# Substitutions in a minibinder designed against a DUF721 domain-containing protein

Target, a DUF721 domain-containing protein from Actinomycetota: MKKQKGPERINIEENSLGINFKKSEQIKNYFNKSSYPWKNDIVTGPLVNNVFIIYVNSKRLQDVIELESLKIINNIEKKLGFSVNSILVQLQNNQQK

Starting design, a 63-residue minibinder: SNYSKAERKEIRKKLRIAKRLRQRYKDMKAKIDDENSDEYKSLSRKIFFLQIVIDLYKEKLAQ

Modelled complex:
């Protein structure tokens, strides 16, 4: 089909959405190598418009990460060399009980 | 609404792009036989991330 586009159009569309898959993977790897006691209790999401998304399965962990978010951002920026504006922590399991 | 008329139009445009791109990655993944390949795993992560973006834009439009 003449409208099918190669990698350049895919990159343009990804950029228009503000998604950075490479940086998202770098942040995932940063957490995997980190000393955070909760590093195995999170699911890392994408970096979208410099907002990094983390999924947690408990409210207590959500509160812990939100409280520490500025320190985490500073550590990411120092280690990886790019800016992160904020961390959005979402409760992955919204089921009662 | 938290968004102007022009802002909502832009969000709807981005939502359409995100849905189209997610489907394109799904179609590409469907052509790969080896589910353990790096290519298959990379596409799966991109599909997952694009669904997150779709949900974020839907939430913005619901406000």
């Amino acid at each position: 089909m003449k409208k099918q586009k190669g990698p350049e159009r895919i990159n343009i569309e990804e950029n228009s959405l503000g998604i950075n898959f490479k940086k998202s993977e770098q942040i995932k790897n940063y957490f995997n190598k980190s000393s955070y006691p909760w590093k195995n209790d999170i699911v890392t999401g994408p970096l979208v418009n410099n907002v990094f998304i983390i999924y947690v399965n408990s409210k207590r962990l959500q509160d812990v990460i939100e409280l520490e978010s500025l320190k985490i951002i500073n550590n990411i920026e120092k280690k990886l060399g790019f800016s992160v504006n904020s961390i959005l922590v979402q409760l992955q399991n919204n089921q009662q009980k | 609404s938290n968004y102007s008329k022009a802002e909502r139009k832009e969000i709807r445009k981005k939502l359409r792009i995100a849905k189209r791109l997610r489907q394109r990655y799904k179609d590409m993944k469907a052509k790969i036989d080896d589910e353990n390949s790096d290519e298959y795993k990379s596409l799966s992560r991109k599909i997952f991330f694009l669904q997150i973006v779709i949900d974020l834009y839907k939430e913005k439009l619901a406000q």

The target's site comprises helical residues, among them Arg9, Ile10, Glu13, Glu14, Leu17, Phe21, Glu25 and Lys28, strand residues including Thr44, Gly45, Pro46, Val48 and Tyr55, and the loop residues Ile19 and Asn49. Two binder helices face this surface. Every structure and outcome described here is computed, and none is measured.

Each variant is made from the incumbent, the best design so far, and compared with it. Below, residues belong to the binder unless assigned to the target.

## 1. Arginine 24 to glutamate and lysine 46 to tryptophan

This variant is predicted to bind far more weakly and is discarded. In the incumbent, Arg24 rests on target Ile10 and forms a salt bridge with target Glu13, while Lys46 lies against target Phe21. Charge reversal beside Glu13 or the bulky tryptophan could be responsible, but the variant has no reliably modelled placement from which to judge.

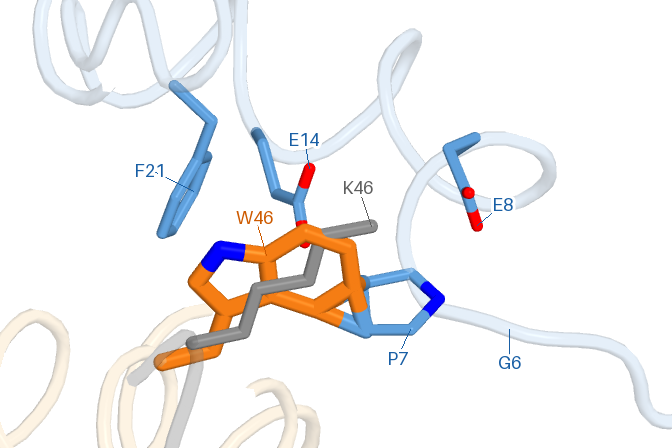
Lysine 46 to tryptophan near target Glu14 and Phe21, with the old side chain gray, the new one orange and target residues blue. Throughout, dashed lines are the polar contacts of just the one model drawn; only those that persist from model to model count as bonds in the text.

## 2. Lysine 14 to glycine and arginine 20 to asparagine

Predicted binding is essentially unchanged, and the incumbent stays. Position 14 nearly loses contact with target Leu17, which Tyr57 now touches. Asn20 gives up both a salt bridge to target Glu13 and a potentially repulsive approach to target Arg9, effects that may cancel.

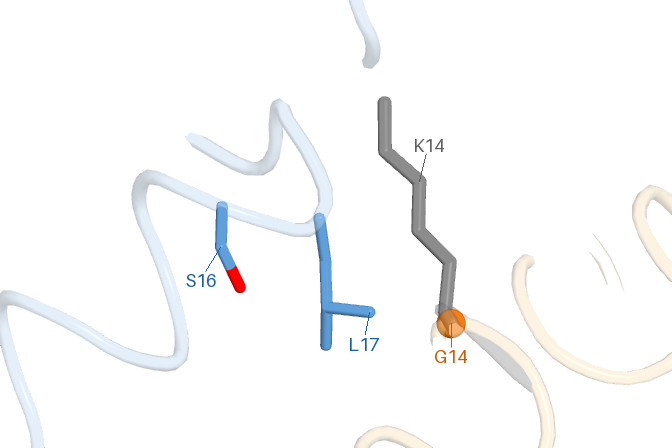
Lysine 14 to glycine, shown with target Ser16 and Leu17.

## 3. Leucine 21 to glutamate

The substitution reduces predicted binding and is dropped. Leu21, in the first helix, nestles against target Ile10, Glu13 and Glu14. Glutamate pairs with target Arg9 but also approaches the like-charged Glu13, and Lys14, Arg24 and Tyr25 lose packing contacts. A salt bridge appears to be a poor exchange for nonpolar contact here.

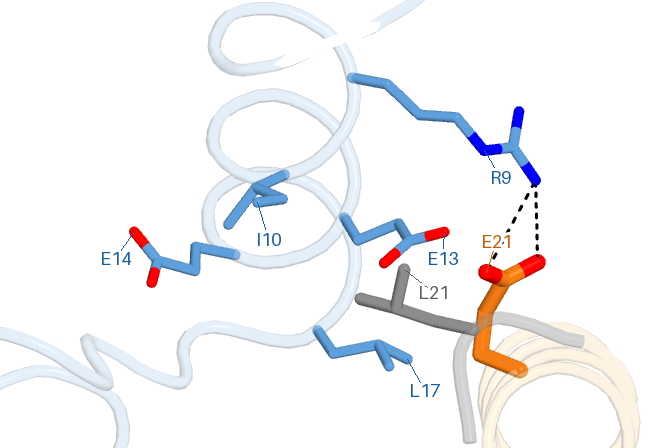
Leucine 21 to glutamate among target Arg9, Ile10, Glu13, Glu14 and Leu17.

## 4. Alanine 18 to isoleucine

Weaker binding is predicted, so alanine remains. Both side chains touch target Leu17 from the first helix, but in the second helix Leu50 loses target Ile19 and Ile52 loses target Pro46. The larger, branched residue may disturb how the binder sits.

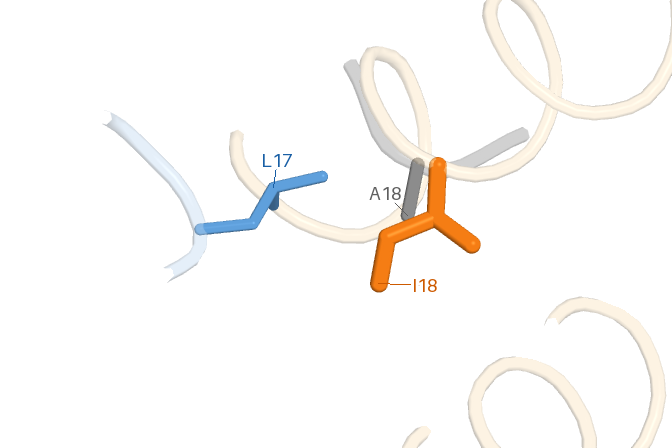
Alanine 18 to isoleucine beside target Leu17.

## 5. Alanine 18 to glycine

This variant is predicted to bind more tightly and becomes the incumbent. Gly18 only grazes target Leu17, whose backbone gains a hydrogen bond from Tyr57. Lys14, Tyr25 and Leu50 each lose a packing contact, so the contacts do not readily explain the improvement. Together with the isoleucine result, it suggests that space beside target Leu17 is limited.

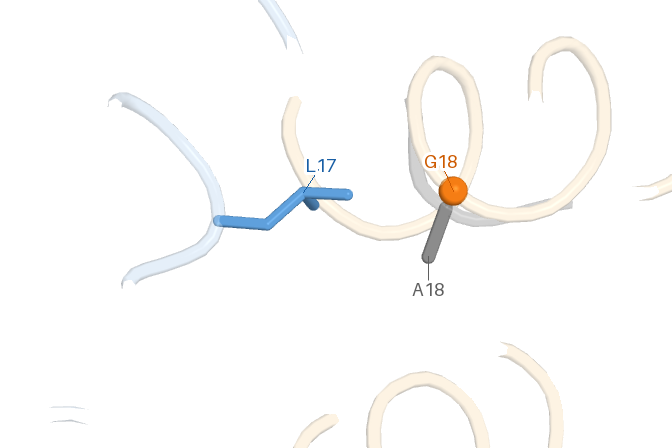
Alanine 18 to glycine beside target Leu17.

## 6. Tyrosine 57 to leucine

Predicted binding stays about level, and tyrosine is retained. Leucine cannot make the hydrogen bond to the backbone of target Leu17 and finds no stable contact. Lys14 regains target Leu17, while Leu50 loses target Phe21. The hydrogen bond therefore seems dispensable, and is unlikely to account alone for the benefit of Gly18.

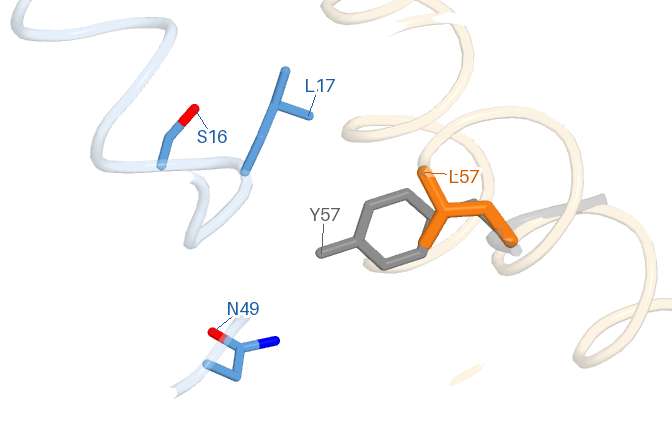
Tyrosine 57 to leucine, shown with target Ser16, Leu17 and Asn49.

## 7. Phenylalanine 49 to tyrosine

Predicted binding is improved, and Tyr49 is carried forward. The ring, in the second helix, keeps its contacts with target Phe21, Gly45 and Pro46 and also reaches target Ser24. Elsewhere, Phe48 meets target Val43, and Arg20 is no longer close to target Arg9. Tyrosine plausibly suits this patch by preserving the aromatic face while extending a hydroxyl toward polar surroundings.

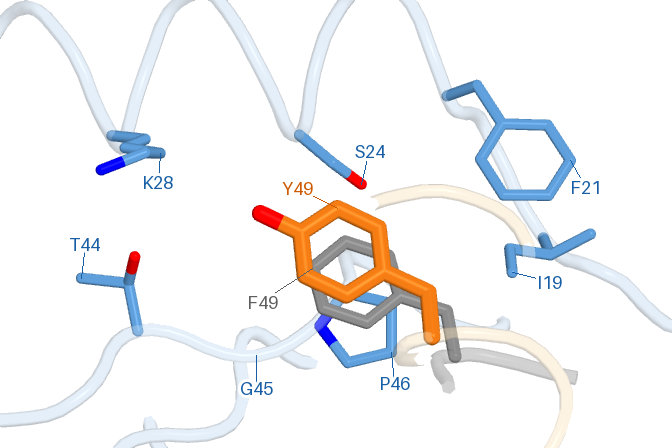
Phenylalanine 49 to tyrosine among target Phe21, Ser24, Thr44, Gly45 and Pro46.

## 8. Leucine 56 to glutamine

No appreciable change in binding is predicted, so the incumbent stands. Leu56 only brushes target Ile53, and glutamine is similarly marginal against target Val48 and Ile53. So little contact probably explains why either polarity is tolerated.

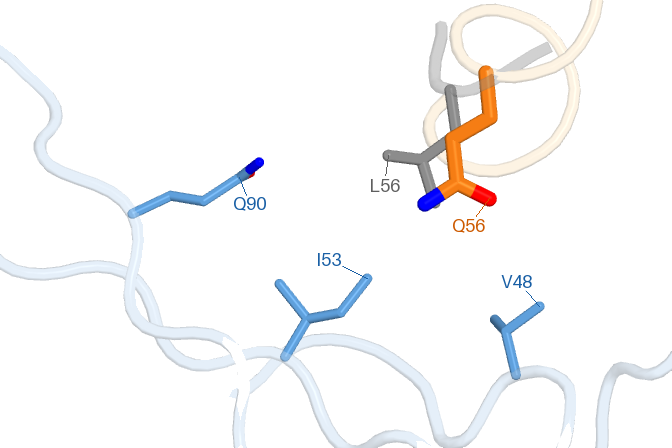
Leucine 56 to glutamine near target Val48, Ile53 and Gln90.

## 9. Tyrosine 49 to aspartate

The variant is predicted to bind more weakly and is set aside. Aspartate still touches target Phe21 and Pro46 but misses Ser24 and Gly45 of the target. Arg45 trades its contacts with target Glu25 and Lys28 for a hydrogen bond to the backbone of target Thr44, and Arg20 and Arg24 approach target Arg9. A short, charged side chain likely covers this largely nonpolar patch poorly.

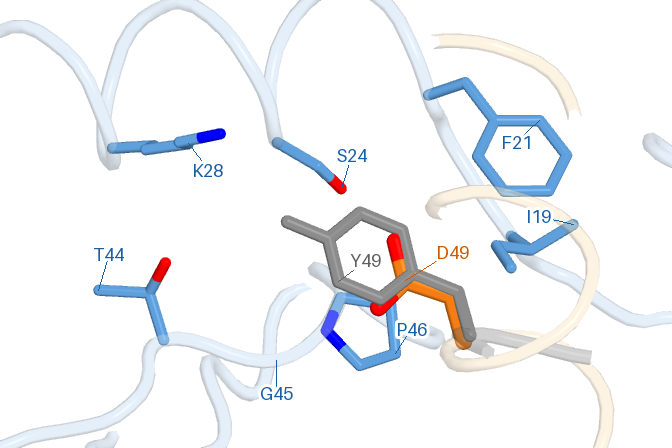
Tyrosine 49 to aspartate, shown with target Phe21, Ser24, Gly45 and Pro46.

## 10. Leucine 21 to tryptophan

Predicted binding is reduced, and leucine stays. Tryptophan keeps contact with target Ile10 and both touches and hydrogen-bonds to target Glu13. However, it loses target Glu14, and Arg24 comes away from target Ile10. The position seems to require a particular shape as well as hydrophobicity.

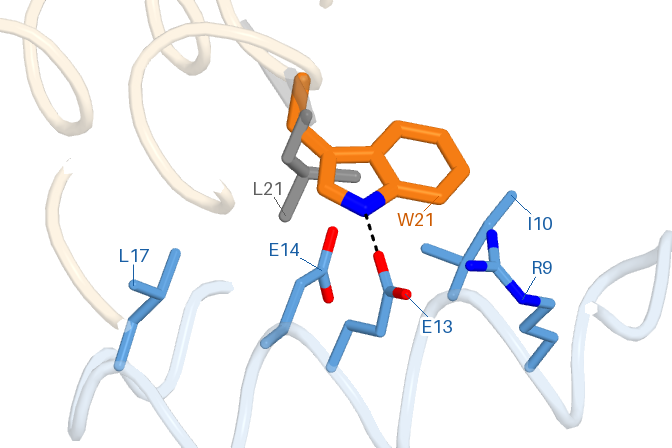
Leucine 21 to tryptophan among target Arg9, Ile10, Glu13, Glu14 and Leu17.

## 11. Arginine 45 to glutamine and phenylalanine 48 to lysine

Tighter binding is predicted, and both substitutions enter the incumbent. Arg45 forms a salt bridge with target Glu25 but also lies against the positively charged target Lys28; glutamine scarcely reaches either. Lys48 gives up the phenylalanine's contact with target Val43. Meanwhile, Leu50 recovers target Ile19, Tyr57 hydrogen-bonds to target Asn49, and Tyr49 leaves target Ser24. Relief of repulsion or better seating of the second helix may contribute, but neither substitution can be credited alone.

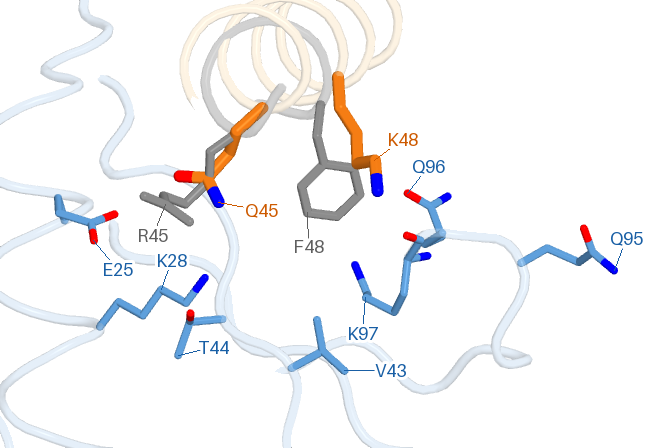
Arginine 45 to glutamine and phenylalanine 48 to lysine, shown with target Glu25, Lys28, Val43 and Thr44.

## 12. Arginine 20 to glycine and tyrosine 57 to glutamate

The pair leaves predicted binding about the same and is not adopted. Gly20 removes the attraction to target Glu13 along with the like-charge approach to target Arg9. Glu57 loses hydrogen bonds to target Leu17 and Asn49. Lys14 shifts from the backbone of target Ser16 to target Leu17, while Arg24 reaches target Lys5 and Tyr49 regains target Ser24. As in variants 2 and 6, the polar contacts at positions 20 and 57 appear replaceable.

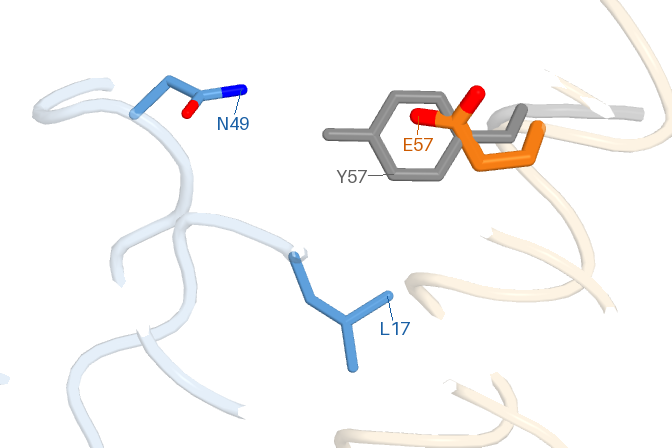
Tyrosine 57 to glutamate near target Leu17 and Asn49.

## 13. Leucine 21 to isoleucine and leucine 50 to glycine

Predicted binding falls sharply, and both leucines are kept. Ile21 holds target Glu13 and Glu14 but exchanges target Ile10 for target Leu17. Gly50 has no side chain to cover target Ile19 and Phe21. Tyr25 gains contacts with target Ile10 and Phe21, and Tyr57 loses its bond to target Asn49. Lost hydrophobic packing is a likely cause, although the two substitutions' shares cannot be separated.

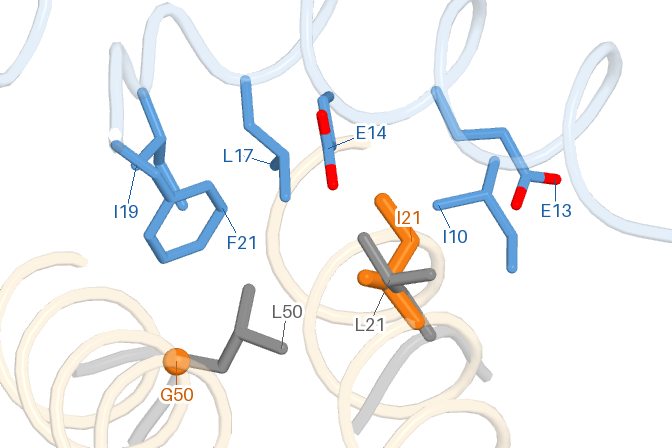
Leucine 21 to isoleucine and leucine 50 to glycine, shown with target Ile10, Glu13, Glu14, Leu17, Ile19 and Phe21.

## 14. Isoleucine 17 to leucine

Binding is predicted to be much the same, and isoleucine remains. Either isomer sits against target Glu13 and Leu17, suggesting that branching matters little at this first-helix position. Arg20 loses its salt bridge to target Glu13 without evident cost.

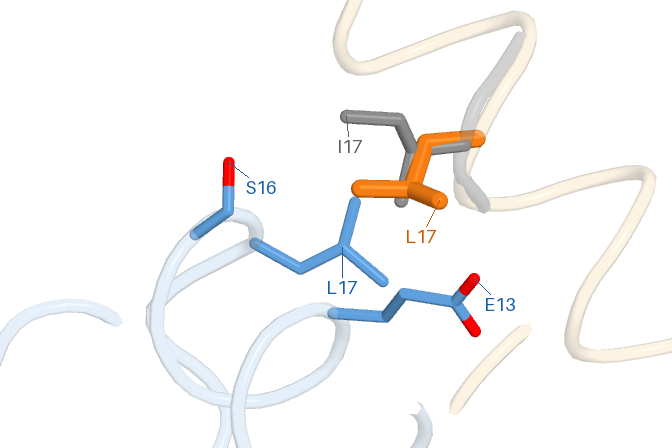
Isoleucine 17 to leucine beside target Glu13, Ser16 and Leu17.

## 15. Leucine 21 to asparagine

This variant is predicted to bind more weakly and is not kept. Asparagine resembles leucine in outline but is polar, and it hardly engages target Ile10, Glu13 or Glu14. Leu50 also loses target Ile19, although Lys14 and Tyr25 each gain a contact. With the glutamate and tryptophan results, this points to a preference for a medium-sized nonpolar side chain.

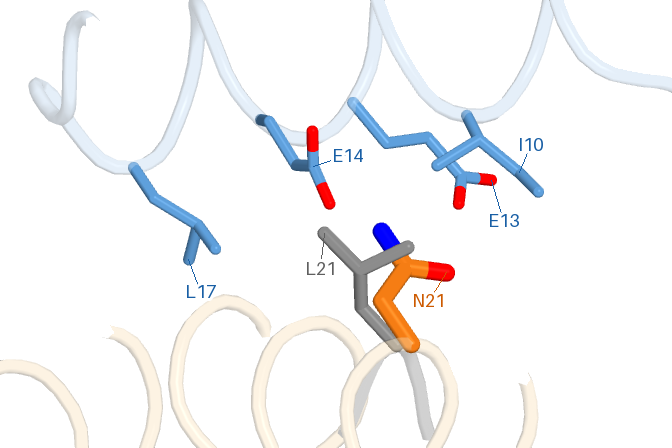
Leucine 21 to asparagine among target Ile10, Glu13, Glu14 and Leu17.

## 16. Tyrosine 49 to aspartate, with Gln45 and Lys48 present

Predicted binding is again reduced, and tyrosine stays. Aspartate now forms a salt bridge with target Lys28 and retains target Phe21 and Pro46. It forfeits target Gly45 and the tyrosine's hydrogen bond to the backbone of target Thr44, while Val53 loses target Val48 and Tyr57 loses target Asn49. Even a charge partner does not seem to compensate for the missing ring.

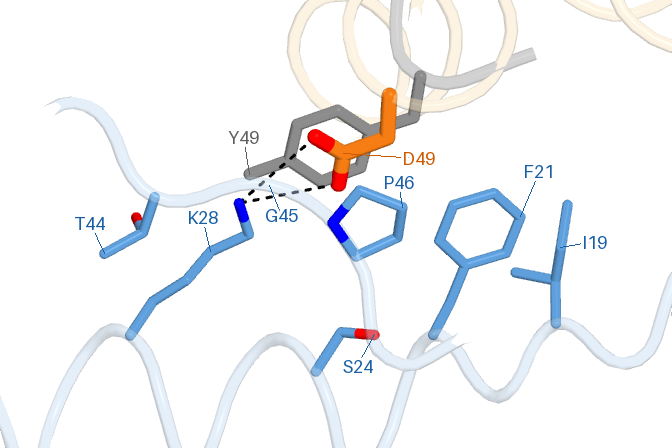
Tyrosine 49 to aspartate, shown with target Phe21, Lys28, Thr44, Gly45 and Pro46.

## 17. Lysine 29 to arginine

Predicted binding is effectively unchanged, and lysine is retained. This first-helix position keeps its positive charge, and neither side chain makes lasting contact with the target.

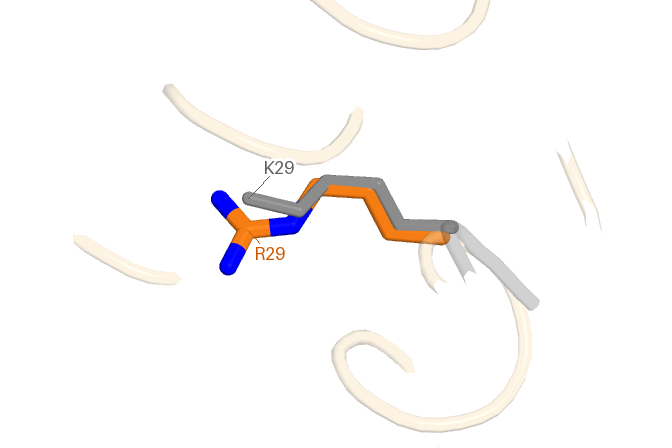
Lysine 29 to arginine, with no target residue near enough to be drawn.

## Final design and the preferences of the target

The best design is variant 11, which carries Gly18, Gln45, Lys48 and Tyr49. It is predicted to bind far more tightly than the starting design, with a confidently modelled interface.

Final sequence: SNYSKAERKEIRKKLRIGKRLRQRYKDMKAKIDDENSDEYKSLSQKIKYLQIVIDLYKEKLAQ

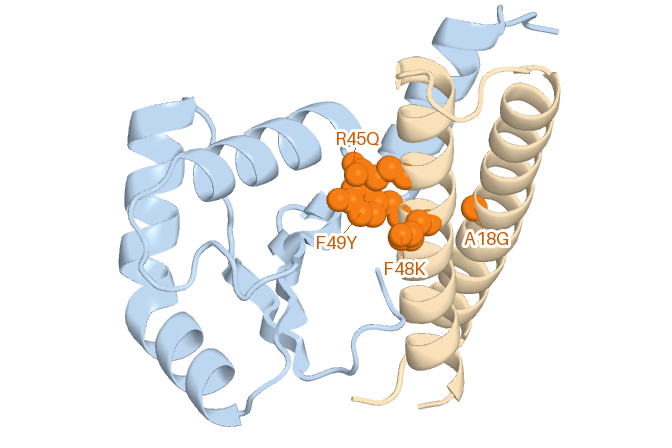
The final complex, with the target pale blue, the binder pale orange and side chains that differ from the start as orange spheres.

The predictions favor well-fitted nonpolar packing from both helices. In the first, they favor leucine at 21 against target Ile10, Glu13 and Glu14, isoleucine or leucine at 17, and glycine at 18 beside target Leu17. In the second, they favor an aromatic residue at 49, preferably tyrosine, across target Phe21, Gly45 and Pro46. Leu50 covers target Ile19 and Phe21, though it is altered only alongside another substitution. Ile52 and Val53 extend the nonpolar surface but are untested. Gln45 and Lys48 are favored as a pair, while positions 14, 20, 29, 56 and 57 tolerate the changes tried.

The predictions disfavor bulk at 18, polar or oversized residues at 21, aspartate at 49, and the combinations Glu24 with Trp46 and Ile21 with Gly50. At positions 21 and 49, a new salt bridge is not predicted to repay the packing it displaces.